Q: What is the target, and which sequences are we starting from?
Target sequence: MTVENLMVLLKVAQNPDIRQSDLAKDMEMSPSVSSRNIAELSEVKLHGQPGLGFLDSRPDIMDRRHKQLSLTKDGEKFVSRLEAVVD
Starting binder sequence: QVQLVESGGGLVQAGGSLRLACIASGRTSDIKEIAWFRQAPGKEREFVAAIRWITDRTYYGESVKGRFTISRDNAKNTVYLQMNRLKPEDTAVYFCAAAGDDSDGSSVDDYYQFWGQGTQVTVSS

Predicted complex (target, then binder):
């Protein structure tokens, strides 16, 4: 897990259902960098390889051009444990 | 494998209320979201409401926002749709649907993997 992965994960934790495009814009990431980080944090990477399983996507039912990101169960647990350590 | 059973449908006068229930069984630990959809004759299936399993975050279709409330009971296996101020336009077959832990966000049909049989709601004028 990279520092960039962690920063993306925490951004999604603070902004549930953030659009993938808005995440990239907010983090000042190119589309390719954004997509790579999201794939690495998801359950399945490109070409079916396993990822970390901390991010989940859902379709924007009102606008199919967009996907929304949120944490999985494992992602929520991971972030909660980080917050406990920092305190 | 997840099974979903809807209940609570029926006939109600305009302005009235109904409460639908979606009872989940099987591998319910694999559920990450439950949603309600509806389909009237001759129309496309329409999103009504959804609730995320862990966070209880809710989502509503524009045509029902402010009138319908989705909730989950403490047992975690039942999701309710409270439908208030019902209109004849709300007449439809209502389906509950579930997204499993392994579903992806590619499309509605790929995301919602499990579907109930549907329950009829009829709102008379």
């Amino acid at each position: 897990m990279t520092v960039e992965n962690l920063m993306v994960l925490l951004k999604v934790a603070q902004n549930p259902d953030i659009r993938q495009s808005d995440l990239a814009k907010d983090m000042e990431m190119s589309p390719s960098v954004s997509s790579r980080n999201i794939a690495e944090l998801s359950e399945v990477k490109l070409h079916g390889q396993p990822g970390l399983g901390f991010l989940d996507s859902r379709p924007d039912i009102m606008d199919r051009r967009h996907k929304q990101l949120s944490l999985t169960k494992d992602g929520e647990k991971f972030v909660s444990r980080l917050e406990a350590v920092v305190d | 494998q997840v099974q979903l059973v809807e209940s609570g449908g029926g006939l109600v006068q305009a302005g009235g209320s109904l409460r639908l229930a979606c009872i989940a069984s099987g591998r319910t630990s694999d559920i990450k979201e439950i949603a309600w959809f509806r389909q009237a004759p001759g129309k496309e299936r329409e999103f009504v409401a959804a609730i995320r399993w862990i966070t209880d975050r809710t989502y509503y279709g524009e045509s029902v926002k402010g009138r319908f409330t989705i909730s989950r009971d403490n047992a975690k296996n039942t999701v309710y749709l409270q439908m208030n101020r019902l209109k004849p336009e709300d007449t439809a077959v209502y389906f509950c649907a579930a997204a499993g832990d392994d579903s992806d966000g590619s499309s509605v049909d790929d995301y919602y993997q499990f579907w109930g049989q549907g329950t009829q709601v009829t709102v008379s004028s």

A: The target is a MarR family protein from Roseomonas, possibly one domain of it; the family consists largely of transcription regulators that bind DNA. The binder is a nanobody. Numbering is sequential along each chain. Every structure and every effect on binding here is computed by a structure prediction model scoring the interface; nothing is measured.

Q: What does the site look like?

A: It is mostly strand and loop, with a helix edge at Lys73 and Glu76. Acidic Asp17 and Asp56 lie in the same site as basic Arg58, while Pro59 and Ile61 offer greasier surface. In the starting model, the binder's Lys32 and Arg52 pair with Asp56, Arg57 pairs with Asp17, and Glu33 pairs with Arg58. Tyr59, Tyr111 and Tyr112 also engage Arg58. This is the first incumbent.

Q: The first candidate carries Tyr59Ala in CDR2 with Val108Asp and Tyr112His in CDR3. Tyr59 hydrogen-bonds to target Asp17 and packs against Asp17 and Arg58, Val108 grazes Pro59 and Ile61, and Tyr112 hydrogen-bonds to Arg58. What happens to binding?

A: It probably deteriorates, so the incumbent stays. The model finds no reliable placement for the altered residues. Ala59 lacks the aromatic ring and hydroxyl, a likely cost, but the three changes can't be separated.

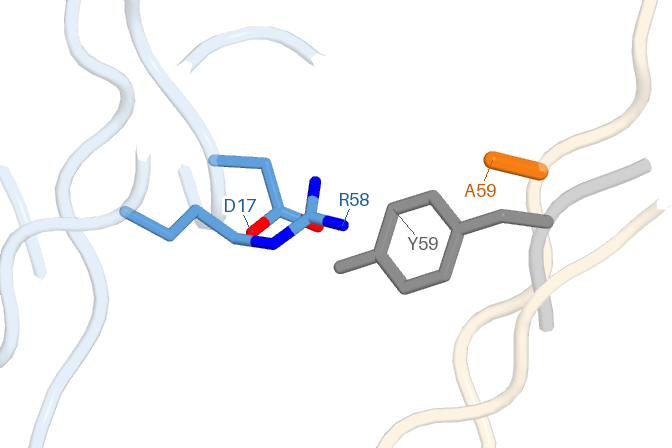
Tyr59Ala close-up, with the old side chain gray, the new one orange, and target residues Asp17 and Arg58 blue. Only one of the repeated predictions is pictured each time, with dashes for its possible hydrogen bonds; some don't hold up in repeat predictions, and the text doesn't count them.

Q: Next, Asp101Gly in CDR3. Asp101 only brushes the target's Glu43. Does this candidate show enhanced predicted affinity over the incumbent?

A: No, it is comparable, and the incumbent is kept. Gly101 brushes Glu43 just as lightly. Losing a side chain that does so little probably costs little.

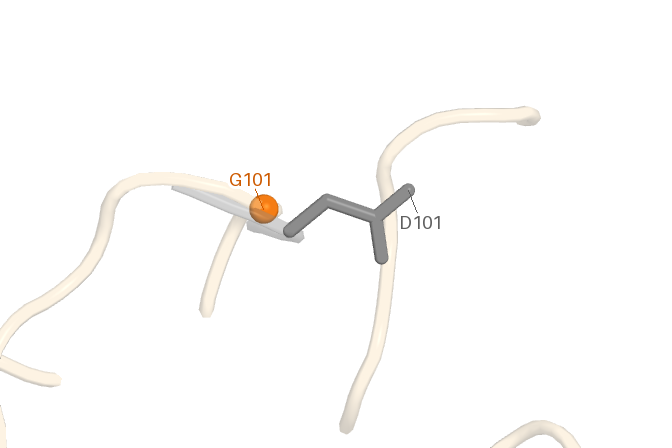
Asp101Gly close-up, with no target residue near enough to be drawn.

Q: Glu33Asp, in CDR1, shortens the acid that forms a salt bridge with the target's Arg58. Summarise the predicted consequence.

A: Reduced binding; the incumbent stays. The contact with Arg58 is no longer placed with confidence. Asp keeps the negative charge but is shorter, so reach is the likely problem.

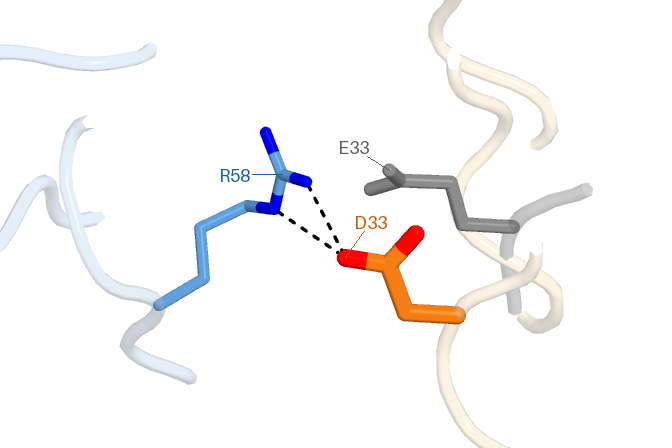
Glu33Asp close-up, with target residue Arg58.

Q: Tyr59Leu comes alone. It replaces the CDR2 tyrosine that hydrogen-bonds to Asp17 and packs on Asp17 and Arg58. Keep, cut, or indifferent?

A: Cut; binding is predicted to worsen. Leu59 has no dependable pose. It is greasy but can't hydrogen-bond, and it has no aromatic ring to set against Arg58, which probably explains the loss.

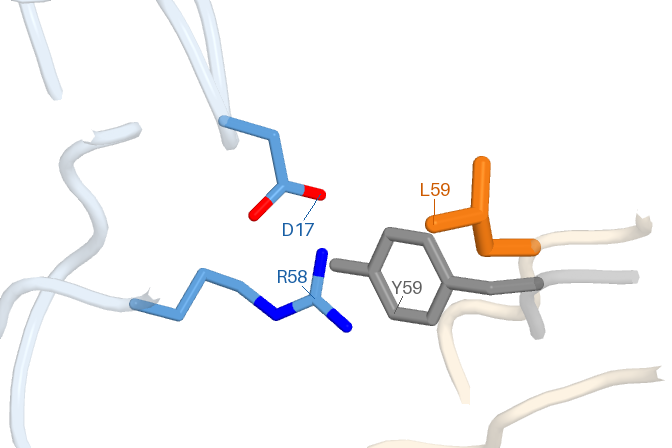
Tyr59Leu close-up, with target residues Asp17 and Arg58.

Q: Now Arg57Trp and Tyr59Trp in CDR2, with Ser103Arg in CDR3. Arg57 packs on Pro16 and pairs with Asp17, Tyr59 has the Asp17 and Arg58 contacts already described, and Ser103 skims Asp56. Beneficial, detrimental, or neutral?

A: Detrimental, by prediction, and the incumbent holds. None of the three new side chains settles reliably. Trp57 gives up the positive charge facing Asp17, a plausible part of the loss, though the blame can't be divided.

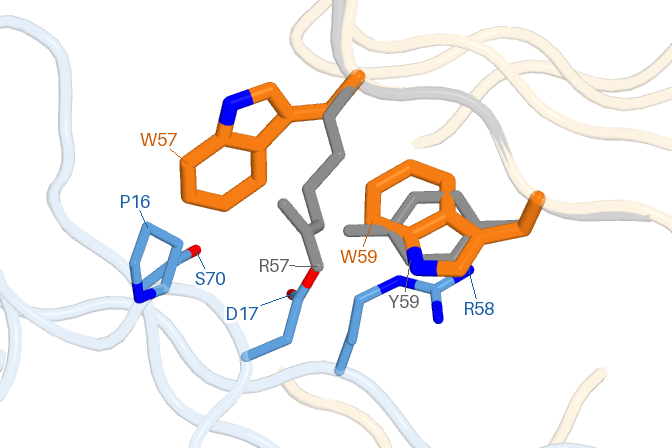
Arg57Trp and Tyr59Trp, laid onto the earlier design's pose, with target residues Pro16, Asp17, Arg58 and Ser70.

Q: Ile54Asp puts an acid in CDR2 where Ile54 packs on the target's Lys73. What happens to binding?

A: It probably stays level, so the change isn't carried forward. Asp54 still packs on Lys73 and its side chain hydrogen-bonds to that residue's backbone, while Arg52 no longer sits close to Arg58. An acid suits a lysine neighbour, but here it seems only to replace what the isoleucine gave.

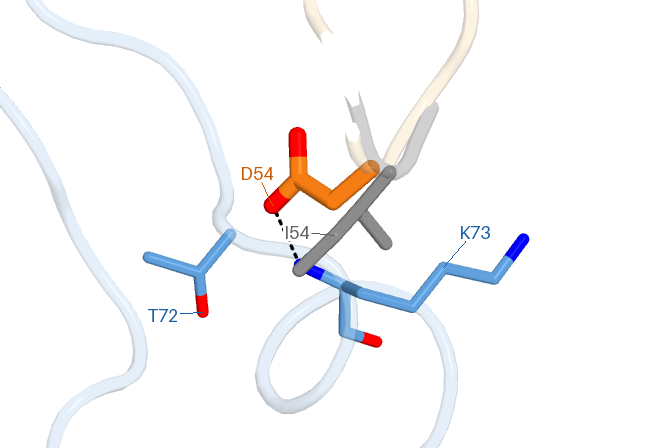
Ile54Asp close-up, with the old binder laid onto the new pose and target residues Thr72 and Lys73.

Q: The next candidate combines Lys32Arg in CDR1, Arg57Ile in CDR2 and Val108Ile in CDR3. Lys32 pairs with and packs on Asp56, Arg57 pairs with Asp17 and packs on Pro16, and Val108 lightly touches Pro59 and Ile61. Is predicted affinity enhanced?

A: No, diminished; the incumbent remains. The model is unsure where all three replacements go. Ile57 can't pair with Asp17, which probably hurts, but the other two changes may contribute.

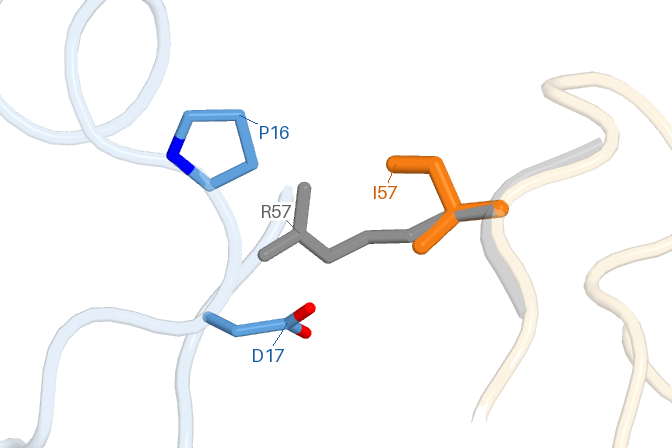
Arg57Ile, laid onto the earlier design's pose, with target residues Pro16 and Asp17.

Q: Arg52Asn and Arg57Lys in CDR2 join Tyr111Thr in CDR3. Arg52 pairs with Asp56 and hydrogen-bonds to Ser70, though it lies near the like-charged Arg58. Arg57 pairs with Asp17, and Tyr111 packs on Arg58 and Pro59. Summarise the predicted consequence.

A: Reduced binding, and nothing is carried forward. No replacement is confidently positioned. Asn52 loses a charge and Thr111 loses an aromatic ring, so either could matter; this candidate doesn't say which.

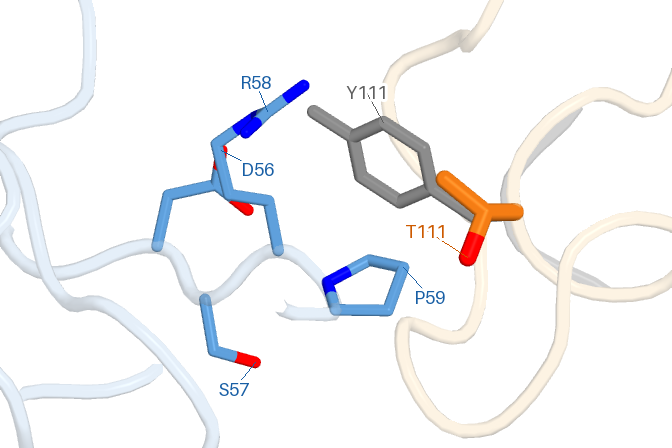
Tyr111Thr, laid onto the earlier design's pose, with target residues Asp56, Ser57, Arg58 and Pro59.

Q: Thr55Val in CDR2 arrives with Asp101Lys and Gly105Ser in CDR3. Thr55 grazes Glu76, Asp101 brushes Glu43, and Gly105 hydrogen-bonds to Ser57 through its backbone. Keep, cut, or indifferent?

A: Keep; binding is predicted to improve by a large margin, and all three changes enter the new incumbent. Val55 now packs on Thr72. Ser105 hydrogen-bonds to Ser57 and packs on Ser57 and Arg58, while Lys101 still just brushes Glu43. Elsewhere, Lys32 gains a hydrogen bond to Ser57's backbone, Arg52 packs on Arg58, and Ile54 moves its packing from Lys73 to Asp56. The added side chain at 105 is a likely contributor, but the trio shares the credit for now.

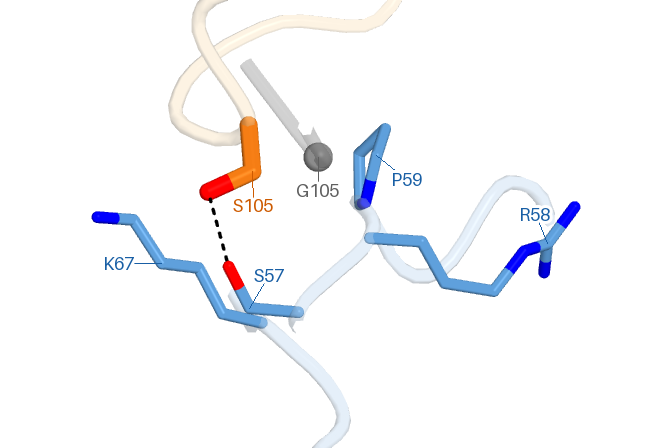
Gly105Ser close-up, with target residues Ser57, Arg58, Pro59 and Lys67.

Q: On that incumbent, try Ala50Gly and Tyr59Leu in CDR2 with Tyr111Gly in CDR3. Ala50 barely meets Arg58, Tyr59 serves Asp17 and Arg58, and Tyr111 packs on Arg58 and Pro59. Beneficial, detrimental, or neutral?

A: Strongly detrimental, by prediction; the incumbent stays. No changed residue keeps a trustworthy pose. Two aromatic side chains vanish from around Arg58, which probably matters, though the shares are unknown.

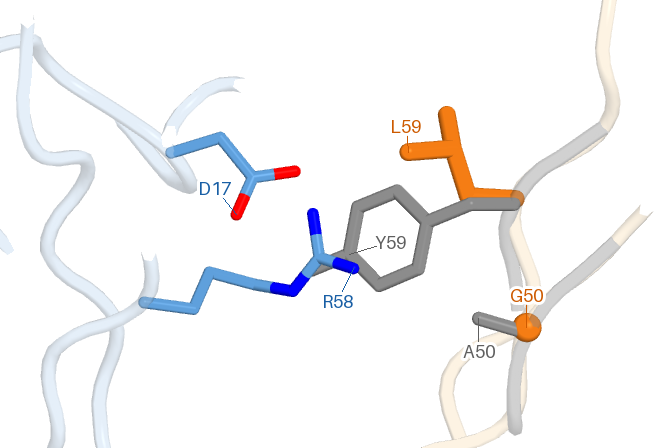
Tyr59Leu and Ala50Gly, laid onto the earlier design's pose, with target residues Asp17 and Arg58.

Q: Ser105Gly reverses one CDR3 change by itself. Ser105 hydrogen-bonds to Ser57 and packs on Ser57 and Arg58. What happens to binding?

A: It probably deteriorates, so Ser105 stays. Gly105 makes only light contact with Ser57, Arg58, Pro59 and Lys67. Lys32's hydrogen bond to Ser57 also goes, as does packing by Ile54 on Asp56 and Val108 on Pro59. Glycine has no side chain to offer, the likely reason. This isolates Ser105 as helpful in this setting.

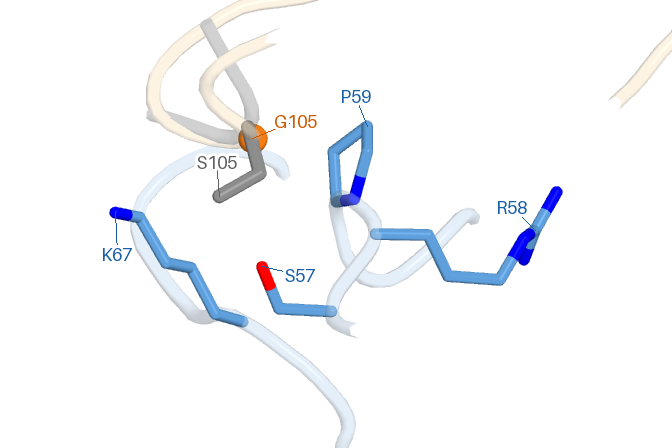
Ser105Gly close-up, with target residues Ser57, Arg58, Pro59 and Lys67.

Q: Arg52Lys keeps a positive charge in CDR2. Arg52 pairs with Asp17 and Asp56, hydrogen-bonds to Ser70, and packs on Arg58 despite the like charge. Is predicted affinity enhanced over the incumbent?

A: Yes, enhanced, and Lys52 joins the incumbent. It keeps the Asp56 salt bridge and the Ser70 hydrogen bond but drops the Asp17 pairing. Ile54 and Val55 now pack on Lys73. Relief from crowding Arg58 with another positive charge may explain the gain.

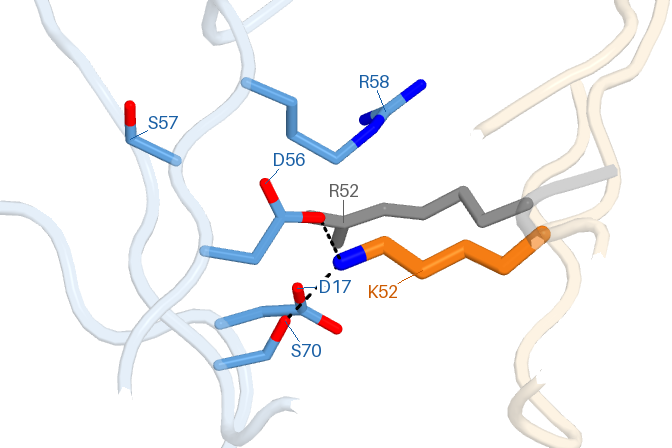
Arg52Lys close-up, with target residues Asp17, Asp56, Ser57, Arg58 and Ser70.

Q: Three CDR3 changes follow: Ser106Asn, Ser107Thr and Tyr111Ile. Ser106 skims Arg64 and Lys67, Ser107 skims Pro59, and Tyr111 packs on Arg58 and Pro59. Summarise the predicted consequence.

A: Much reduced binding; the incumbent stands. The model can't place the new side chains with assurance. Ile111 is greasy but not aromatic, which may be the main cost, though its two companions cloud the reading.

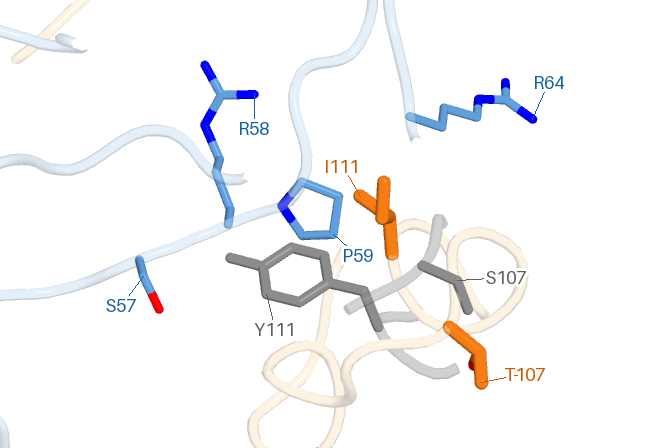
Tyr111Ile and Ser107Thr close-up, with target residues Ser57, Arg58, Pro59 and Arg64.

Q: Val55Ile adds a little bulk in CDR2, where Val55 packs on Thr72, Lys73 and Glu76. Keep, cut, or indifferent?

A: Cut; binding is predicted to worsen. Ile55 packs on Lys73 alone. The larger side chain probably fits this spot less well.

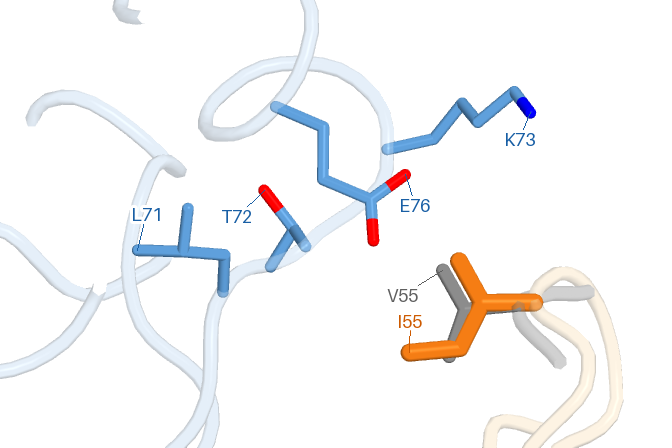
Val55Ile close-up, with target residues Leu71, Thr72, Lys73 and Glu76.

Q: Now Val55Gly in CDR2 with Lys101Pro and Ser105Gly in CDR3. Val55 packs on Thr72, Lys73 and Glu76, Lys101 brushes Glu43, and Ser105 bonds to Ser57 and packs there and on Arg58. Beneficial, detrimental, or neutral?

A: Detrimental, by prediction, and the incumbent is retained. Gly55 has no steady target contact, Pro101 still brushes Glu43, and Gly105 keeps only a backbone-to-backbone hydrogen bond with Ser57. Lys32 gains a salt bridge with Glu43 and Arg57 packs on Pro16 and Asp17, yet these don't compensate. Two lost side chains are the likely cause, in unknown proportion.

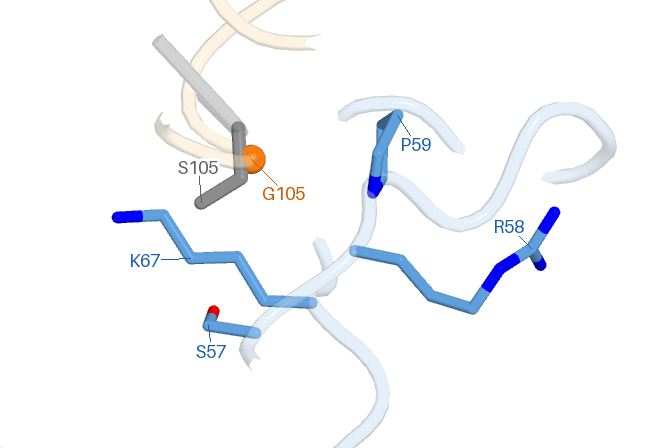
Ser105Gly close-up, with target residues Ser57, Arg58, Pro59 and Lys67.

Q: Val55Tyr in CDR2 comes with Asp109Trp and Tyr111Met in CDR3. Val55 packs on Thr72, Lys73 and Glu76, Asp109 pairs with Arg64, and Tyr111 packs on Arg58 and Pro59. What happens to binding?

A: It probably deteriorates badly, so the incumbent is unchanged. No new side chain has a dependable position. Met111 again removes an aromatic ring, a plausible factor, but bulk at 55 and the lost charge at 109 are tangled with it.

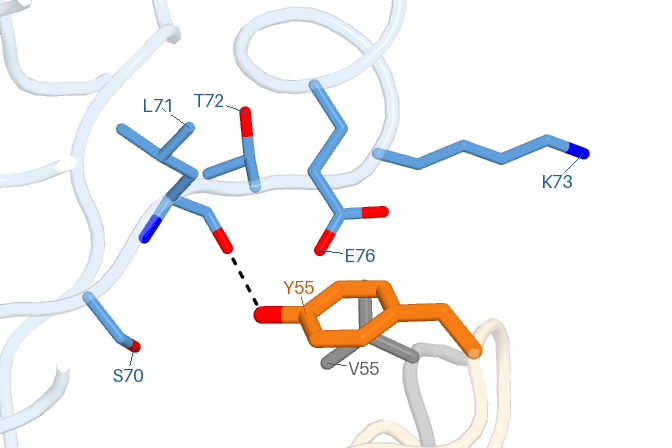
Val55Tyr close-up, with target residues Ser70, Leu71, Thr72, Lys73 and Glu76.

Q: Trp53Arg and Ile54Arg in CDR2 accompany Asp109Glu in CDR3. Trp53 has no steady target contact, Ile54 packs on Lys73, and Asp109 pairs with Arg64. Is predicted affinity enhanced?

A: Yes, enhanced, and all three changes enter the incumbent. The contacts don't explain it: Arg53 and Glu109 touch nothing steadily, and Arg54 only grazes Lys73. The gain belongs to the set.

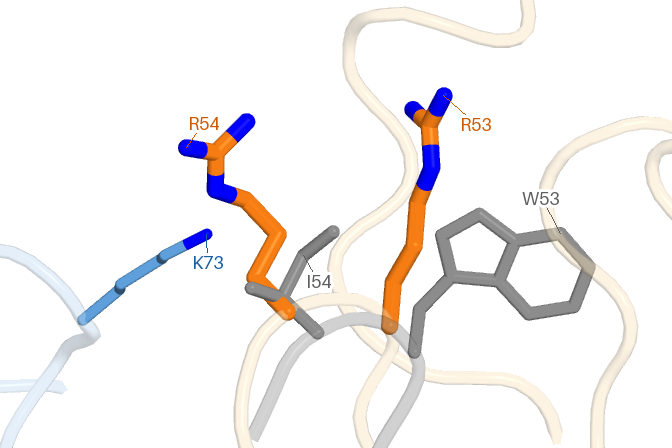
Ile54Arg and Trp53Arg close-up, with target residue Lys73.

Q: Tyr111Ser tests the CDR3 tyrosine alone, which packs on Arg58 and Pro59. Summarise the predicted consequence.

A: Severely reduced binding; the incumbent survives. Ser111 has no credible pose. It is small and has no ring to cover Arg58 and Pro59, the probable reason.

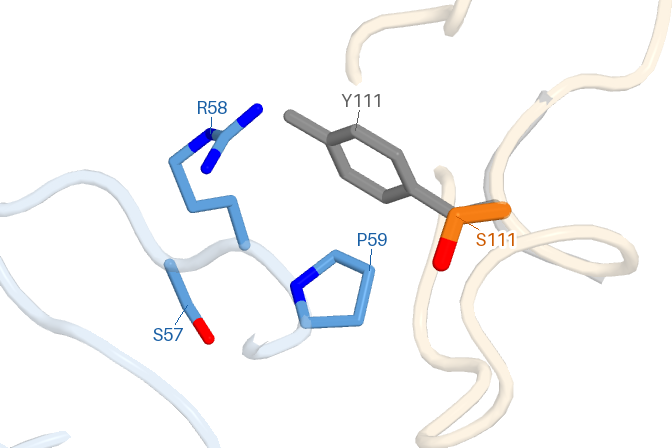
Tyr111Ser, laid onto the earlier design's pose, with target residues Ser57, Arg58 and Pro59.

Q: Which design finishes as the best?

A: The one that brought in Trp53Arg, Ile54Arg and Asp109Glu, on top of Arg52Lys, Thr55Val, Asp101Lys and Gly105Ser. It is predicted to bind far better than the start, with moderate confidence in its modelled interface. Its sequence: QVQLVESGGGLVQAGGSLRLACIASGRTSDIKEIAWFRQAPGKEREFVAAIKRRVDRTYYGESVKGRFTISRDNAKNTVYLQMNRLKPEDTAVYFCAAAGKDSDSSSVEDYYQFWGQGTQVTVSS

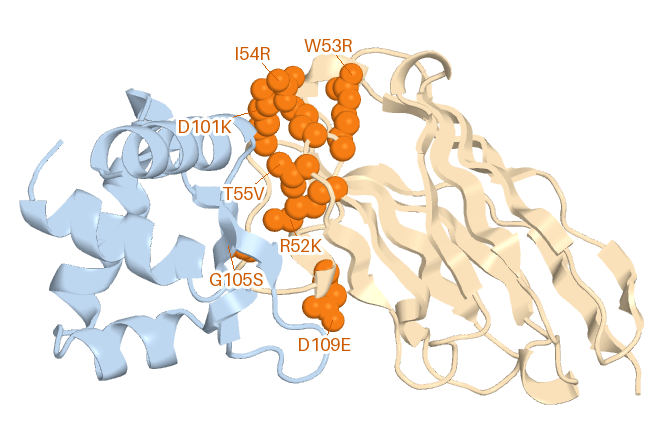
The whole final complex, with the target pale blue, the binder pale orange, and side chains that differ from the start as orange spheres.

Q: What does this target want from a binder?

A: The predictions favor aromatic tyrosine at 111, over Arg58 and Pro59: serine alone is severely damaging, and every other replacement fails in company. They favor tyrosine at 59 too, where leucine fails alone. At 33, the acid facing Arg58 needs glutamate's length. Lysine suits 52, pairing with Asp56, while Arg57 looks worth keeping opposite Asp17, though it is only ever changed in groups. Serine at 105 earns its place beside Ser57, and valine at 55 is preferred to isoleucine; glycine and tyrosine there appear only in losing groups. Position 101 looks tolerant, and 54 accepts an acid without gain. Avoid trimming the tyrosines, shortening Glu33, or stripping the side chain from 105. The benefit of the arginines at 53 and 54 with Glu109 remains shared and unexplained.